# Reshaping a minibinder for an Ancylobacter peptidase-domain protein

The target was a peptidase S24/S26A/S26B/S26C domain-containing protein from Ancylobacter.

Target sequence: MSGDLFGQAVPATALLSPQLRLEMVPSDTMEPTLRSRWDHVLVRPCTSYEGEGIYLMSDPFGGVKLTRASSTLGGRKGHLLLYSDNKHYGEHVVERDWFDESVLAIVVADVKVRDARLLMPAPASREVRP

Starting binder sequence: PSYKEIHEEFMKKVEEAEKAGYSEENKEAMRAEHREFFRQMRKALIESKSSAEFSEALELLQEGNKAFVKYMNQ

Every structure and outcome here came from a computer prediction of the complex, with nothing measured at the bench.

## Design 1: S50W/S55H

The binder's Ser50, in a loop, hydrogen-bonded through its backbone to target Arg21, and its Ser55, on helix 3, bonded to target Glu23. With tryptophan and histidine in their places, the design underperformed the starting binder in silico. His55 kept the bond to Glu23, but Trp50 only grazed Arg21, suggesting that a bulky side chain disturbed the loop's fit.

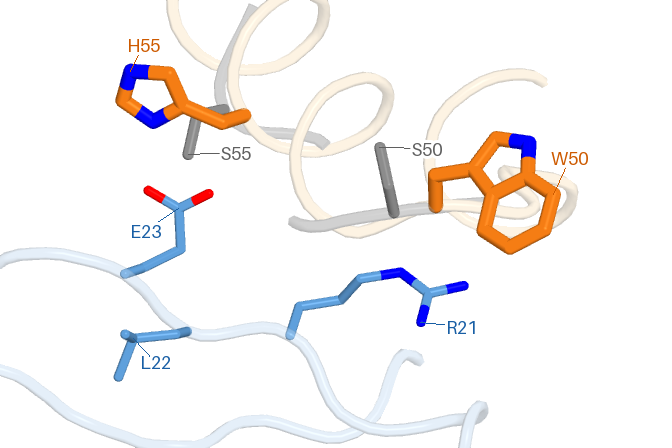
S50W and S55H near target Arg21 and Glu23, with old side chains gray, new ones orange and target residues blue. Only one of the repeated predictions is pictured each time, with dashes for its possible hydrogen bonds; only those that persist from model to model count as bonds in the text.

## Design 2: F38Y/K49F/V69E

Binder Phe38, on helix 2, rested against target Ser58, Ser102 and Leu104. Lys49 in the loop brushed target Arg21, and Val69 on helix 3 met target Phe61. This design came out behind in the prediction. Tyr38 added hydrogen bonds to the target backbone at Glu101 and Ser102, while the other two positions kept their partners, so the contacts did not explain the decline.

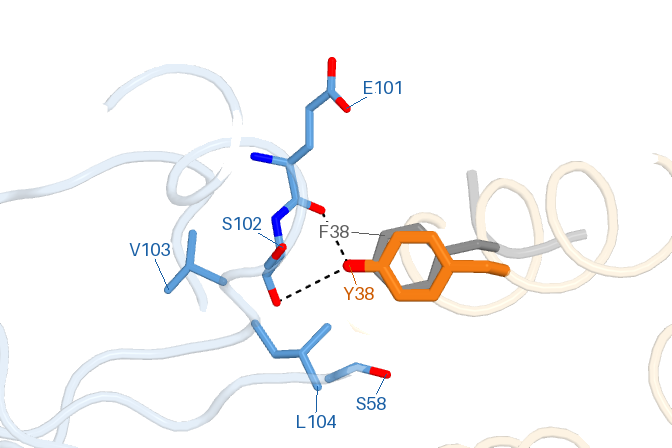
F38Y beside target Ser58, Glu101, Ser102 and Leu104.

## Design 3: E8K/F38K/S55R

Positive charges replaced Glu8 on helix 1, which had no lasting target contact, Phe38 by target Leu104, and Ser55 by target Glu23. The prediction put this design about level with the starting binder, which remained the current lead. Lys38 found no stable partner and Arg55 hardly reached Glu23. Either the old contacts were dispensable, or new ones at target Gly62 and Gly63 compensated.

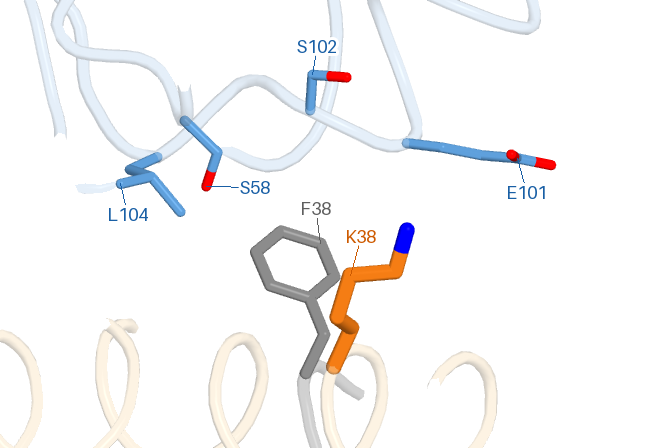
F38K with target Ser58, Ser102 and Leu104.

## Design 4: F54M/Q62R

On helix 3, binder Phe54 nestled among target Arg21, Val43, Pro45 and Leu56, while Gln62 touched target Val64. The substitutions made no clear difference in silico and were not kept. Met54 lay against target Arg21, Glu23 and Val43, and Arg62 still reached Val64. Long, flexible and nonpolar, methionine seemed a workable stand-in for the ring.

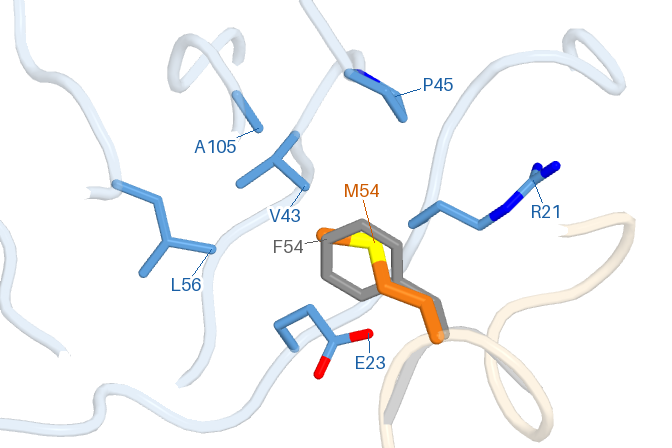
F54M among target Arg21, Val43, Pro45 and Leu56.

## Design 5: L45F/F54W

Two nonpolar binder residues grew: Leu45, on helix 2 against target Leu104, and Phe54, in the patch around target Val43. In silico, the pair underperformed the current lead. Phe45 kept its partner and Trp54 extended to target Glu23 and Ala105, but binder Leu58 lost target Leu56. The extra bulk may have displaced neighboring packing.

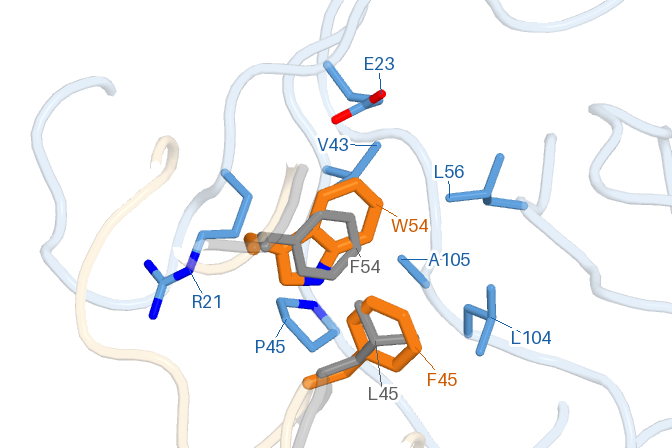
L45F and F54W against target Val43, Pro45, Leu56 and Leu104.

## Design 6: F54K/L58R

Lysine replaced Phe54 in its largely nonpolar patch, and arginine replaced Leu58, which sat one helical turn away against target Glu23, Leu56 and Val64. The design came out far behind in the prediction. The binder could not be placed reliably, leaving its new contacts unknown. A likely cause was the cost of stripping water from charged groups to bury them against nonpolar residues.

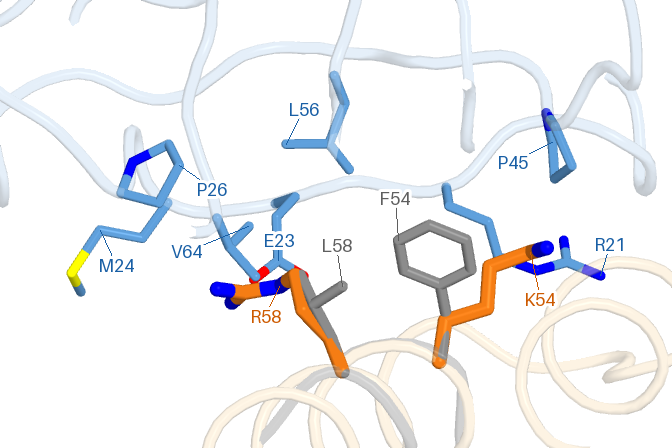
F54K and L58R laid onto the earlier design's pose, near target Val64, Leu56 and Pro45.

## Design 7: R42Q/S55K/Q62E

Binder Arg42, on helix 2, hydrogen-bonded to the target backbone at Thr47, Asp100 and Val103. Ser55 bonded to target Glu23, and Gln62 touched target Val64. This combination outperformed the starting binder in silico and became the current lead, carrying all three substitutions forward.

Gln42 preserved the bonds to Asp100 and Val103, Lys55 only skimmed Glu23, and Glu62 covered target Gly63 as well as Val64. Binder Ile46 gained target Pro45, and binder Lys66 gained target Gly62. A neutral amide apparently suited the exposed backbone and the helices may have settled more snugly, but no single substitution could take the credit.

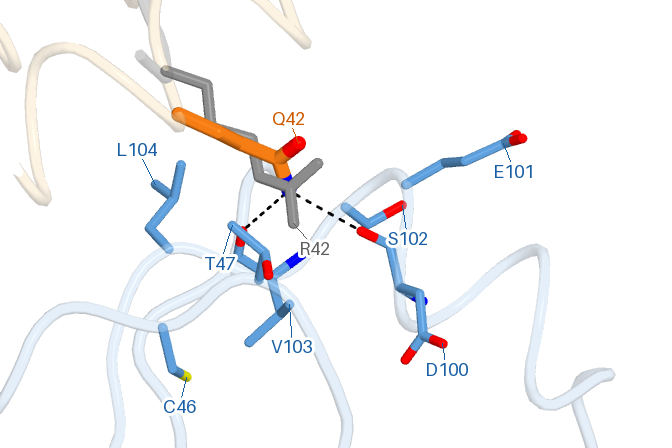
R42Q beside target Thr47, Asp100 and Val103.

## Design 8: Q42S/L61N

In the current lead, Gln42 bonded to the backbone of target Asp100 and Val103, and Leu61 on helix 3 leaned on target Leu104. Serine and asparagine here underperformed badly in silico, and no dependable arrangement of the complex emerged. Serine was perhaps too short to span the backbone groups, while asparagine put a polar group beside a nonpolar surface.

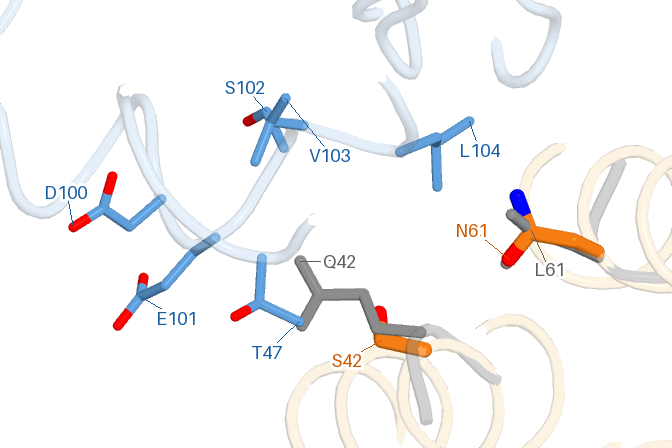
Q42S and L61N overlaid on the earlier design's pose, with target Asp100, Val103 and Leu104.

## Design 9: Q42K/I46V

Both substitutions fell on helix 2, at the backbone-binding Gln42 and at Ile46, which touched target Pro45 and Cys46. In the prediction, they came out behind. Lys42 bonded to the target backbone at Asp100, Glu101 and Val103, and Val46 shifted to target Thr47. Binder Phe38 and Leu58 each lost some packing, which may have outweighed the added hydrogen bonding.

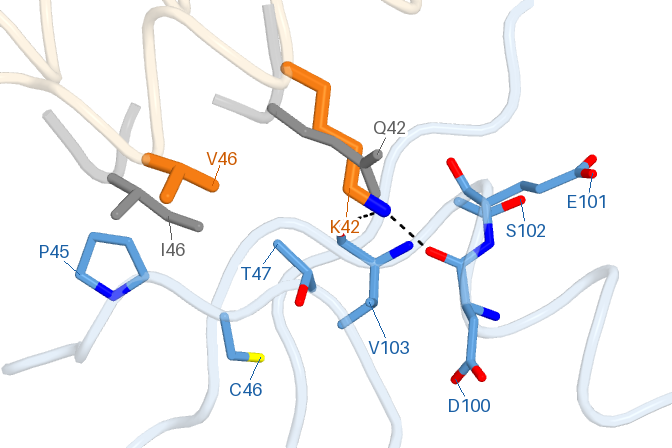
Q42K and I46V near target Pro45, Thr47, Asp100 and Val103.

## Design 10: F38S/Q42E

Binder Phe38 lay across target Ser58, Glu101, Ser102 and Leu104, a turn from Gln42 and its backbone bonds. Their replacements came out far behind in the prediction. Ser38 made no lasting contact, and Glu42 merely rested on target Leu104. Since design 3 had tolerated losing the ring, glutamate was the likelier cause: it cannot donate hydrogen bonds to backbone carbonyls, and target Asp100 and Glu101 could repel it.

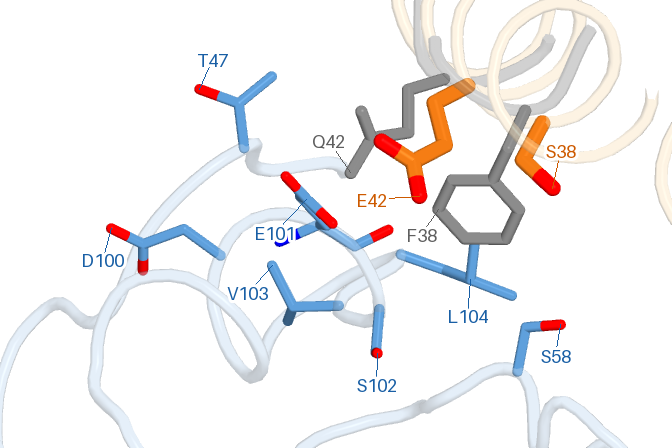
F38S and Q42E facing target Asp100, Glu101, Val103 and Leu104.

## Design 11: H7F/R35K/K43Q

Binder His7 on helix 1 and Arg35 and Lys43 on helix 2 all lacked a consistent target partner. Changing them left the prediction roughly where it was, and the current lead stayed. Lys35 formed a salt bridge with target Glu101, while the other two remained unengaged. Exposed salt bridges often add little, because water competes for both charges.

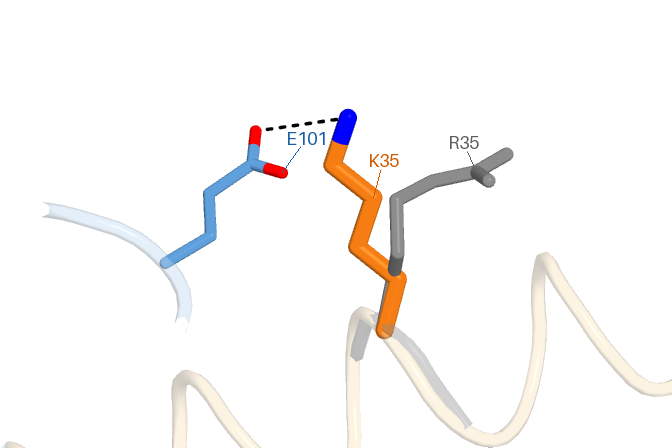
R35K and target Glu101.

## Design 12: L45F/K49E/F54V

Binder Leu45 touched target Leu104, Lys49 grazed target Arg21, and Phe54 spanned target Arg21, Glu23, Val43, Pro45 and Leu56. This design underperformed by a wide margin in silico. Val54 reached only Glu23, Glu49 had no stable partner, and binder Ser50 lost its backbone bond to Arg21. Phe45 spread onto Pro45 and Leu56, but apparently could not make up for the smaller residue at 54.

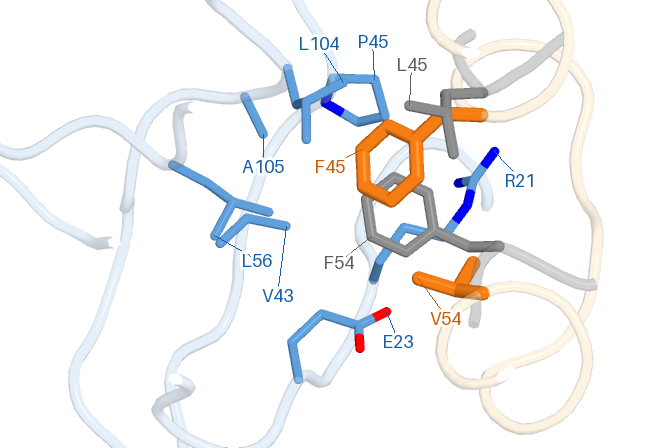
F54V and L45F among target Glu23, Pro45, Leu56 and Leu104.

## Design 13: Q42N/F54H

Asparagine shortened the binder amide that bonded to target Asp100 and Val103, and histidine replaced the phenyl ring beside target Val43. The pair came out far behind, with a predicted placement too uncertain to read contacts from. Lost reach at 42, added polarity at 54, or both could have been responsible.

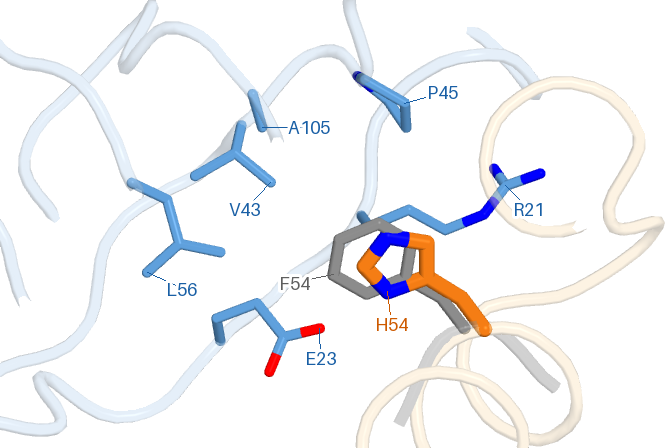
F54H with target Arg21, Val43, Pro45 and Leu56.

## Design 14: S50K/K66E

The backbone of binder Ser50 bonded to target Arg21, while Lys66 on helix 3 lay against target Gly62. In silico, replacing them underperformed heavily. Lys50 scarcely met Arg21, Glu66 came away from the target, and binder Glu62 lost target Gly63. Like charges may have interfered at both sites, with Lys50 near the target's arginine and Glu66 a turn from the binder's own Glu62.

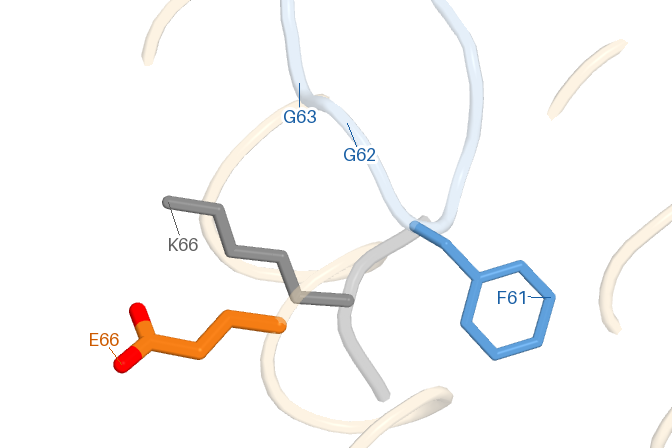
K66E beside target Phe61, Gly62 and Gly63.

## Design 15: Q42R/L58F/K66M

The backbone-binding Gln42 reverted to arginine, alongside changes to Leu58, on target Leu56 and Val64, and Lys66, on target Gly62. The result came out far behind in the prediction. Arg42 recovered its original bonds and Phe58 kept leucine's partners, but Met66 disengaged and binder Leu61 lost target Leu104. The larger ring may have nudged helix 3 outward, although its effect was not isolated.

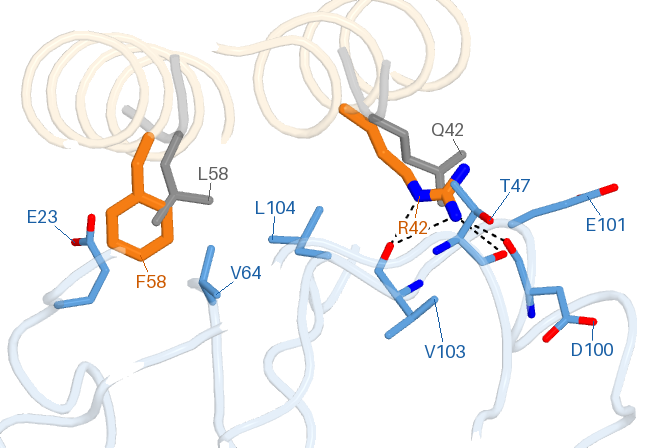
Q42R and L58F with target Thr47, Val64, Asp100 and Val103.

## Design 16: F54W/L61N

Binder Phe54 filled the patch around target Val43 and Leu56, and Leu61 touched target Leu104. With tryptophan and asparagine, the design underperformed in silico. Trp54 hydrogen-bonded to target Glu23 but left Val43 and Leu56, while Asn61 traded Leu104 for a bond to target Ser58. Binder Ser50 and Ser51 also lost their bonds to target Arg21 and Leu22. The new polar contacts seemed a poor exchange.

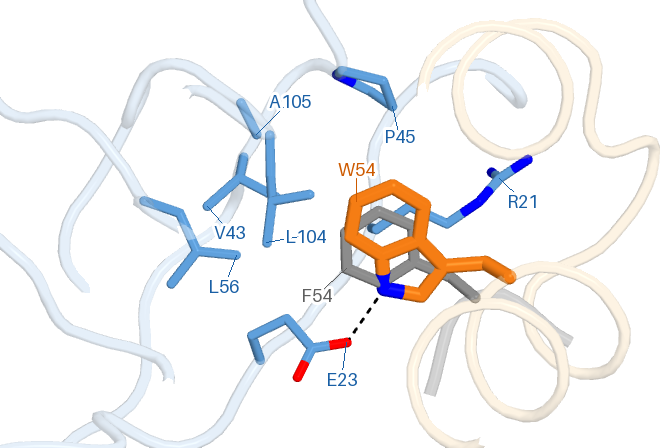
F54W near target Arg21, Glu23, Val43 and Pro45.

## Design 17: F54L/L61M/K66R

Three conservative substitutions ran along helix 3, at Phe54 by target Val43, Leu61 by target Leu104 and Lys66 by target Gly62. Together they came out far behind in the prediction. Met61 held its contact, but Leu54 retained only target Arg21 and Glu23, Arg66 found no firm partner, and binder Leu58 lost target Leu56 and Val64. Similar chemistry was apparently not enough without a matching shape.

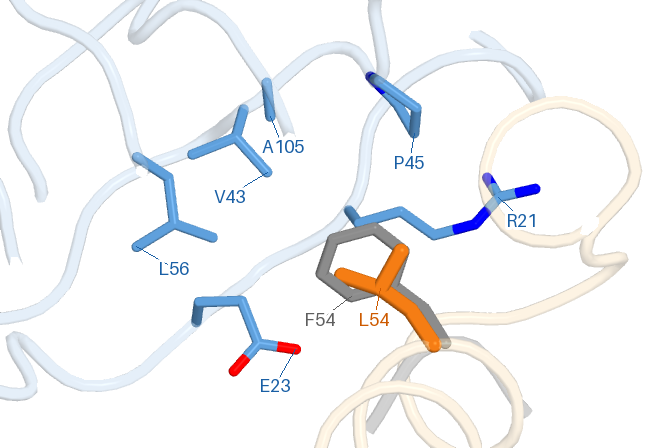
F54L among target Arg21, Glu23, Val43 and Leu56.

## Design 18: R35K/F38M

On helix 2, binder Arg35 had no regular partner, and Phe38 covered target Ser58, Glu101, Ser102 and Leu104. This design outperformed the current lead in silico, and both substitutions were kept. Lys35 made a salt bridge with Glu101, while Met38 only brushed the ring's former partners. The same bridge had brought no clear gain in design 11, so methionine or the pairing may have mattered, but the contacts did not show why.

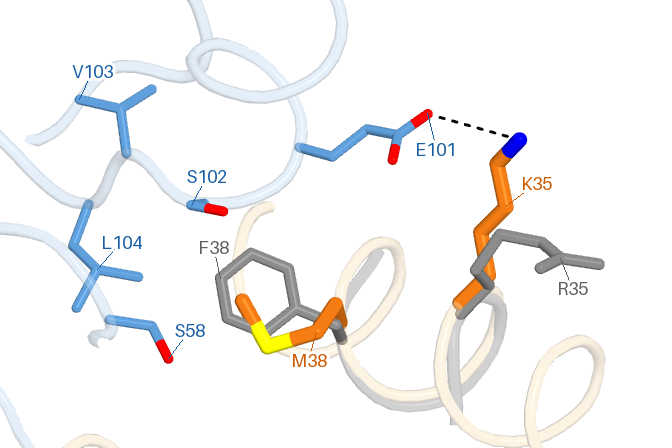
R35K and F38M beside target Ser58, Glu101, Ser102 and Leu104.

## The final design and what the target favors

Design 18 was the best overall, coming out ahead of the starting binder in the prediction with a confidently modelled interface. It carried R35K/F38M/R42Q/S55K/Q62E.

Final binder sequence: PSYKEIHEEFMKKVEEAEKAGYSEENKEAMRAEHKEFMRQMQKALIESKSSAEFKEALELLEEGNKAFVKYMNQ

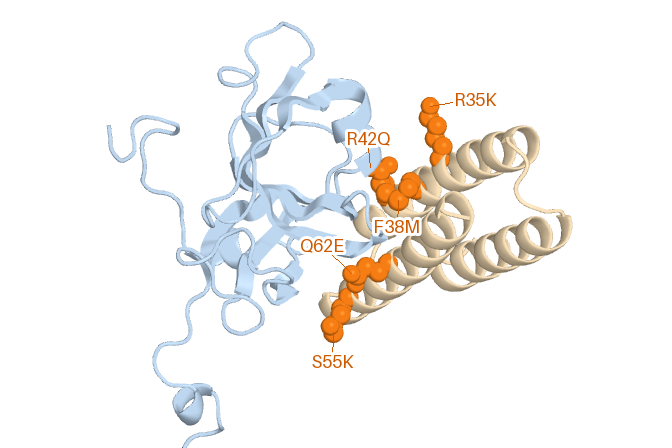
The whole final complex, with the target pale blue, the binder pale orange and side chains that differ from the start as orange spheres.

The predictions favored a closely fitted nonpolar center: binder Phe54 on target Val43, Pro45 and Leu56, supported by binder Leu45, Ile46 and Leu58. Methionine was tolerated at 54, whereas designs with valine, leucine, tryptophan, histidine or lysine there fell behind, always alongside other substitutions.

At binder position 42, they favored a hydrogen-bond donor long enough to reach the backbone of target Asp100 and Val103, with glutamine in the best designs. Binder Ser48, Ser50 and Ser51 held target Arg21 and Leu22, while binder Glu62, Asn65, Lys66 and Val69 lined the target stretch from Ser58 to Val64. Position 38 needed no ring, and did best as methionine paired with Lys35.

The changes to avoid, judging by these combined substitutions, were charge or extra bulk at binder positions 54 and 58, short or acidic residues at 42, large residues at 50, and replacement of Lys66. Extra hydrogen bonds did not improve predicted binding when nonpolar packing was given up at 54.